A lysine near the N-terminus stands out at this site on a galectin from Parambassis ranga: the starting 64-residue minibinder engages it through backbone pairing, packing and a salt bridge.

Target: MTGKTVKNISFSVGQTLTLVSNPNTSERFAVNIGPNEDDIALHINPRFNENVVVYNSCEGGSWGEEIREGNPLSLGQEFKIVVEFTPDGFVVTLSEDTKFQFPNRLGAETYSYLTFSEDVSMQIIDVQ

Starting binder: LKVFVDDDEGKVFLLLADGREVELELDDDDDDDDDEVEILEIRVSGAVFRIIRRGKNDIKARLL

The predicted pose of the binder on its target:
């Protein structure tokens, strides 16, 4: 399902977000979690043509400091992204065993917006 | 638990047991030749919703 925005998802500290999707692109896509349509607490941006995942935040129209990690995702394959929201920030699991902790720079305990940029087809959105 | 679909606006509303209304806004892609069926499951607050899109203005949703 090609979707743009999920509002009022209420992703809070102590919860886990699981996303199952297929990329529709050979270049890059992004998943964003934030408090509204304009601000992003967690930007997850796998770039297949650069073989990296870029993590960042955006507040008041200003991107924070990028953090780059290796991209464990493969083109042409269904992938699973798990985001655990902890008191210390986000723990992002890509594929099986690739974990990365990203700080909660915006500092809220609940985020309500889940948005998708780039061509990605979502199959499962699970918040527990 | 209830579901409401506004297929003219490409929106699905999921009314949860706690009174929260989750809104899914679907991509309004201009591909008029899209004949593929798209299926999404949203799992939230112990409920599972299935959304099926068969075209720009043909969206079905139900509680499983």
């Amino acid at each position: 399902m090609t979707g743009k925005t999920v509002k009022n998802i209420s992703f809070s500290v102590g919860q886990t977000l699981t996303l199952v999707s297929n990329p529709n692109t050979s270049e890059r896509f992004a998943v964003n979690i934030g408090p509204n349509e304009d601000d992003i607490a967690l930007h997850i941006n796998p770039r297949f043509n650069e073989n990296v995942v870029v993590y960042n935040s955006c507040e008041g129209g200003s991107w924070g400091e990028e953090i780059r990690e290796g991209n464990p995702l493969s083109l042409g394959q269904e992938f699973k992204i798990v985001v655990e929201f902890t008191p210390d920030g986000f723990v992002v699991t890509l594929s099986e065993d690739t974990k990365f902790q990203f700080p909660n720079r915006l500092g809220a305990e609940t985020y309500s917006y889940l948005t998708f940029s780039e061509d990605v087809s979502m199959q499962i959105i699970d918040v527990q | 638990l209830k579901v409401f679909v506004d297929d003219d606006e490409g929106k699905v509303f999921l009314l949860l047991a706690d009174g929260r209304e989750v809104e899914l806004e679907l991509d309004d892609d201009d591909d008029d030749d899209d004949d593929e069926v798209e299926i999404l499951e949203i799992r939230v607050s112990g409920a599972v919703f299935r959304i099926i899109r068969r075209g720009k203005n043909d969206i079905k949703a139900r509680l499983l």

All structures and binding effects here are model predictions, and experiments might show otherwise.

Target residues are labelled as such; all others are the binder's. Strand 3 pairs with target Thr5 and that lysine, target Lys7, while strand 4 pairs with target Gln123 and Ile125. Each mutant is made from, and compared with, the parent, the best design so far.

What does p.Ile39Glu/p.Arg43Tyr do?

Prediction: It performs about equally in silico, and the parent stays. Tyr43 keeps arginine's packing against target Ile124 and Asp126 and its backbone bonds, suggesting that the charge is dispensable. Position 39 only grazes the target either way.

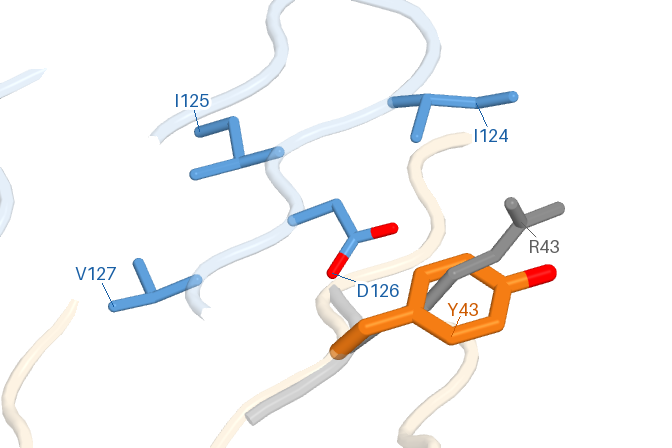
Close-up of p.Arg43Tyr, with the old side chain gray, the new one orange and target Ile124 to Val127 blue. Throughout, dashed lines are the polar contacts of just the one model drawn; the text goes by what most predictions agree on, which may be fewer bonds.

How does p.Glu21Asp/p.Glu25Asp/p.Leu40Glu fare?

Prediction: It is far less likely to bind, by the model, and no reliable complex emerges. Leu40 lay against target Met1 and Met122 to Ile125. A carboxylate probably suits this largely hydrophobic patch poorly, though the aspartates may contribute.

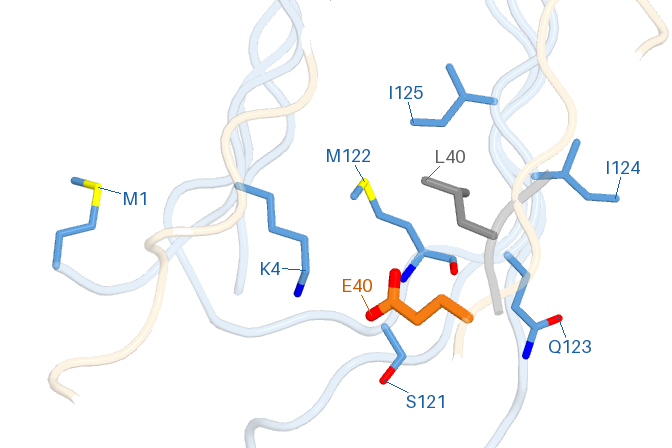
The p.Leu40Glu mutation beside target Met122 to Ile125.

What follows from p.Val22Ala/p.Glu41Pro?

Prediction: Binding is predicted to weaken greatly, and the binder cannot be placed confidently. Proline lacks the amide hydrogen available to Glu41 for pairing with target Gln123 and Ile125, and alanine offers target Ile9 less surface. Either could matter.

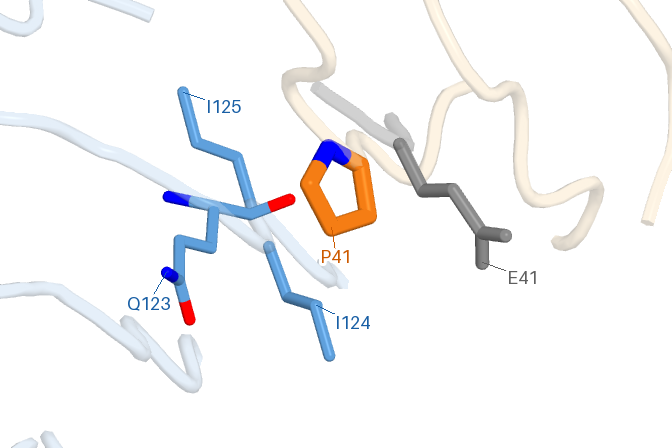
The p.Glu41Pro mutation, overlaid on the parent's pose, with target Gln123 to Ile125.

And p.Asp27Asn/p.Asp32Arg, in the loop?

Prediction: This mutant outperforms the parent in silico and replaces it. Packing at position 27 shifts from target Thr2 to target Gly3, Glu38 gains a salt bridge to target Lys4, and Val44 meets target Ile9. Arg32 makes no lasting contact, but both mutations make the loop less acidic, so credit is uncertain.

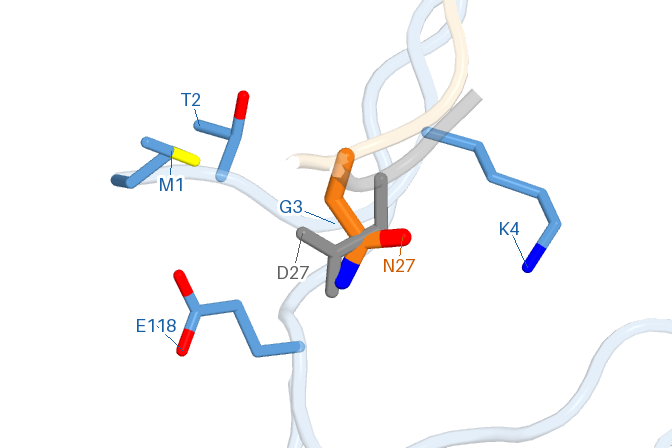
The p.Asp27Asn mutation near target Thr2, Gly3 and Glu118.

How does p.Glu38Pro/p.Glu41Met/p.Arg43Val compare?

Prediction: It underperforms badly in silico. Backbone pairing survives at positions 41 and 43, but Pro38 forfeits the bridge to target Lys4 and Val43 misses target Ile124. Pairing alone seems insufficient.

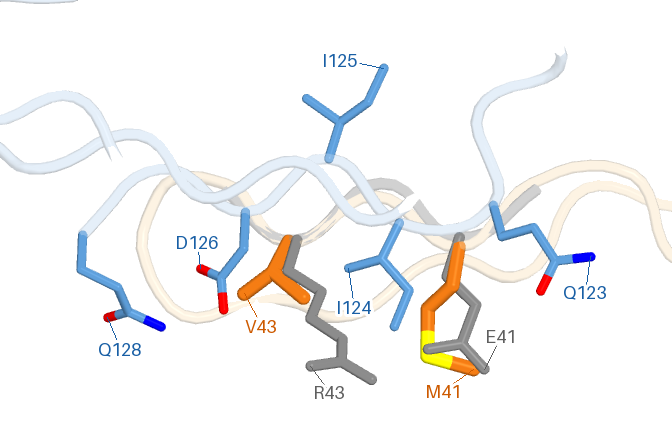
The p.Glu41Met/p.Arg43Val mutations along target Gln123 to Asp126.

What happens with p.Val22Leu/p.Asp28Ser/p.Leu40Arg?

Prediction: The model finds binding far less likely and offers no trustworthy arrangement. Both charges have now accompanied a large loss at position 40, which suggests that target Met122 to Ile125 prefer a nonpolar partner, although neither mutation was isolated.

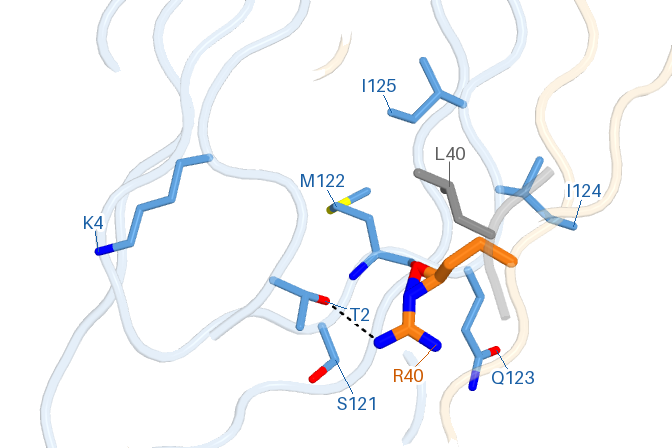
The p.Leu40Arg mutation beside target Met122 to Ile125.

What about p.Arg20Leu/p.Glu23Pro/p.Asp28Phe?

Prediction: Much weaker binding is expected. Pro23 loses the backbone pairing and salt bridge with target Lys7, and Leu20 loses arginine's hydrogen bonds to target Asn8 and Ile9. Glu25 now pairs with target Lys7 instead of target Thr5, a register shift plausibly provoked by proline.

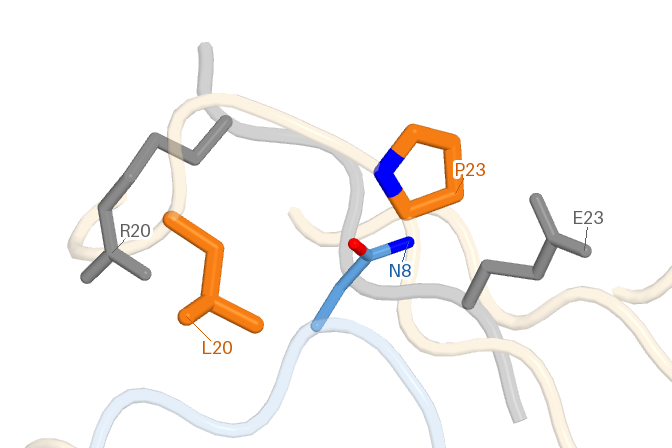
The p.Arg20Leu/p.Glu23Pro mutations near target Asn8, with the parent overlaid on the new pose.

Where does p.Arg20Gln/p.Glu25Ile/p.Leu26Phe lead?

Prediction: It is more likely to bind, by the model, and becomes the parent. Ile25 trades a salt bridge with target Lys7 for packing against target Thr5 and Lys7; its branched side chain may also favor the strand. Phe26 still rests on target Lys4, Gln20 still bonds to target Asn8, and Asn27 gains hydrogen bonds to target Thr5. Individual contributions remain unresolved.

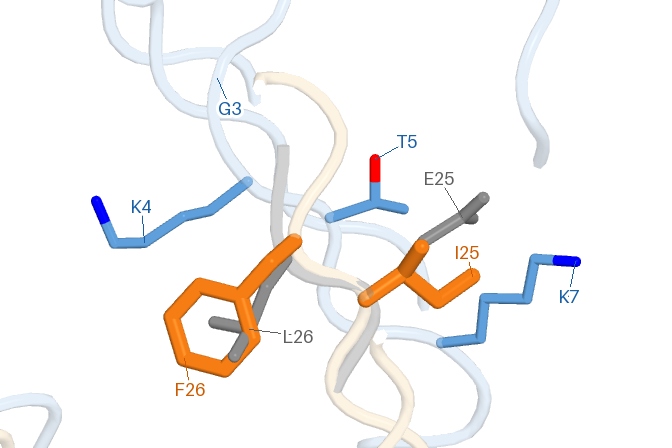
The p.Glu25Ile/p.Leu26Phe mutations with target Lys4, Thr5 and Lys7.

What is the effect of p.Phe26Tyr/p.Glu41Ile?

Prediction: Modelled binding is essentially unchanged, so the parent stays. Either ring lies against target Lys4, and Ile41 preserves the backbone pairing, which apparently does not require glutamate.

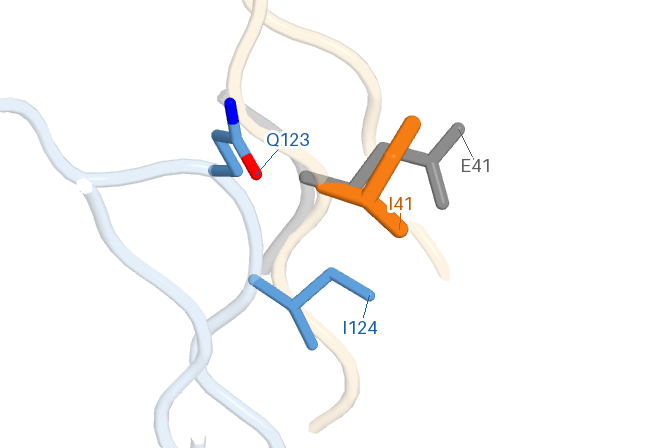
The p.Glu41Ile mutation beside target Gln123 and Ile124.

How does p.Ile42Phe/p.Arg53Gln/p.Arg62Glu perform?

Prediction: It underperforms in silico. Phe42 reaches target Val6, Ile9 and Ile125, where isoleucine only brushed the last, yet Ile25 and Asn27 lose contacts with target Thr5. The ring may disturb its neighbors, or the other mutations may act indirectly from outside the interface.

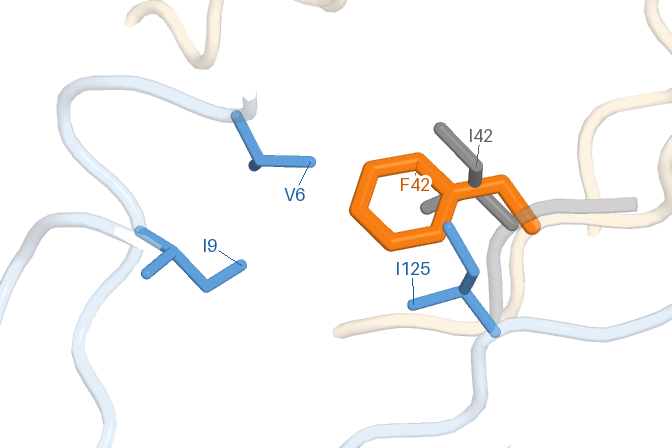
The p.Ile42Phe mutation among target Val6, Ile9 and Ile125.

What comes of p.Asn27Asp/p.Glu41Arg?

Prediction: The pair is predicted to weaken binding sharply. Asp27 loses the hydrogen bonds to target Thr5 and sits near target Glu118, where repulsion is plausible. The Glu38 salt bridge also disappears. Arg41 keeps its pairing but may share responsibility.

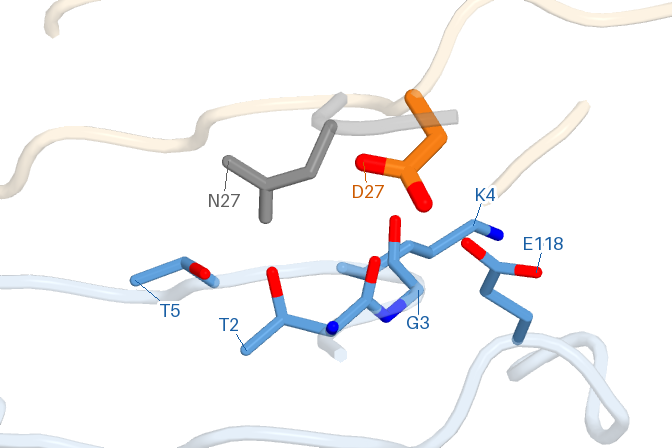
The p.Asn27Asp mutation near target Thr5 and Glu118.

And p.Asn27Arg/p.Arg43Asn?

Prediction: By the model, this mutant is less likely to bind. Arg27 forms a salt bridge with target Glu118 but gives up the bonds to target Thr5, while Asn43 loses packing against target Ile124. The new charge pair seemingly cannot compensate.

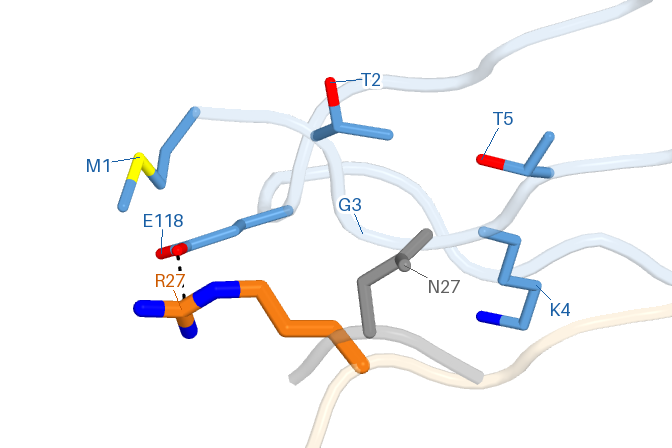
The p.Asn27Arg mutation with target Gly3, Thr5 and Glu118.

How does p.Ile25His/p.Ile42Arg turn out?

Prediction: It underperforms severely in silico, with no dependable placement. Histidine may spoil the packing against target Thr5 and Lys7, or arginine may bring charge into hydrophobic surroundings near target Ile125.

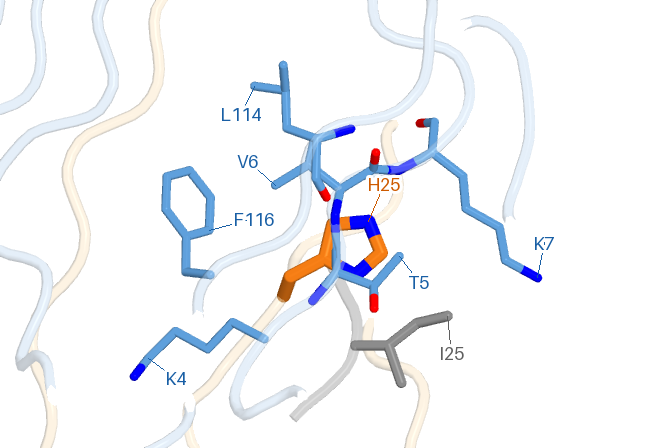
The p.Ile25His mutation, overlaid on the parent's pose, with target Thr5 and Lys7.

What does p.Glu38Leu/p.Glu41His change?

Prediction: Computed binding weakens. His41 retains the backbone pairing, whereas Leu38 cannot form the salt bridge to target Lys4. That loss echoes Pro38 and is a likely contributor, though loop contacts also thin out.

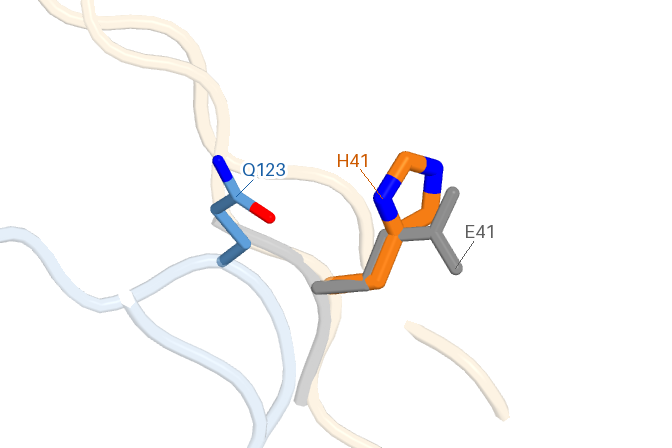
The p.Glu41His mutation beside target Gln123.

What results from p.Ile25Asn/p.Asn27Ala?

Prediction: Binding becomes less likely, by the model. Asn25 keeps its backbone bond but no longer packs against target Thr5 and Lys7, and Ala27 merely skims target Gly3. The looser hold around target Thr5 probably matters.

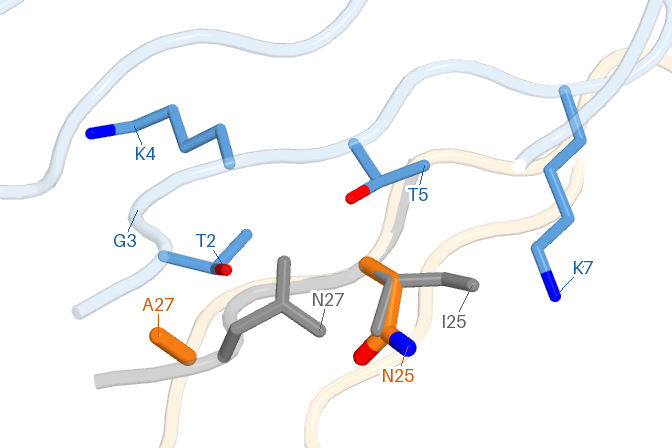
The p.Ile25Asn/p.Asn27Ala mutations along target Gly3, Thr5 and Lys7.

How does p.Glu21Asp/p.Phe26Ala fare?

Prediction: It underperforms by a wide margin in silico. Asp21 still bonds to target Asn8 and Ala26 still touches target Lys4, so their contacts do not explain the drop. Asn27 loses its bonds to target Thr5, hinting that a bulky neighbor helps position it.

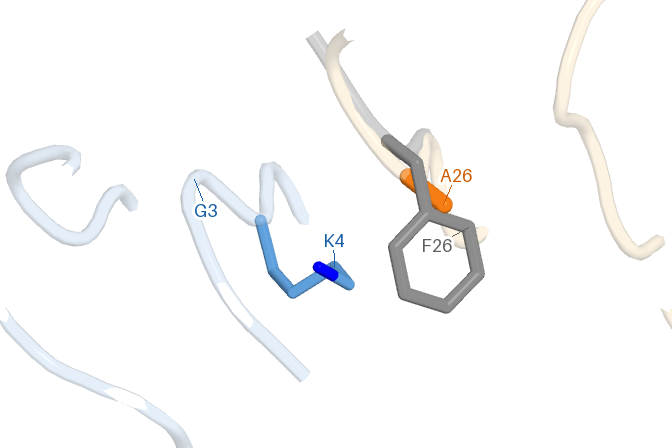
The p.Phe26Ala mutation beside target Gly3 and Lys4.

The best design overall carries p.Arg20Gln/p.Glu25Ile/p.Leu26Phe/p.Asp27Asn/p.Asp32Arg. It outperforms the start in silico, with a confidently predicted interface.

Final binder: LKVFVDDDEGKVFLLLADGQEVELIFNDDDDRDDDEVEILEIRVSGAVFRIIRRGKNDIKARLL

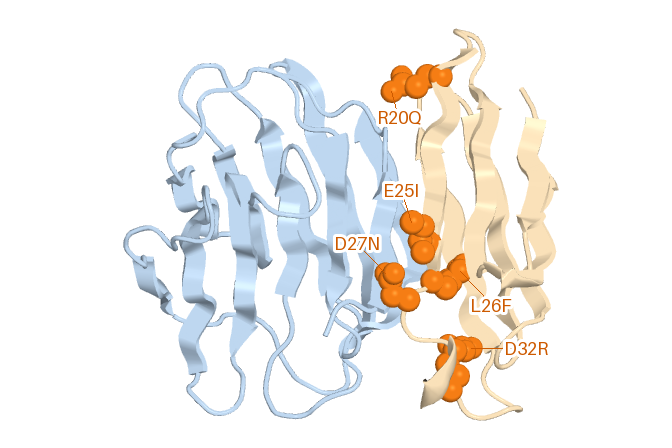
The final complex, with the target pale blue, the binder pale orange and mutated side chains as orange spheres.

The predictions favor a binder that pairs with both target strands: positions 23 and 25 with target Lys7 and Thr5, and positions 41 and 43 with target Gln123, Ile125 and Val127. Side chains at 41 and 43 have some latitude, accepting isoleucine and tyrosine respectively.

Around this backbone, they favor nonpolar Leu40 against target Met122 to Ile125, Ile25 across target Thr5 and Lys7, and neutral Asn27 hydrogen-bonding to target Thr5. Target Lys4 appears well served by an aromatic ring at 26 and an acid at 38.

They disfavor proline in the pairing strands, charge at 40, larger side chains at 42, and alanine at 26 or 27. Because the mutations always came in combination, each preference remains an inference.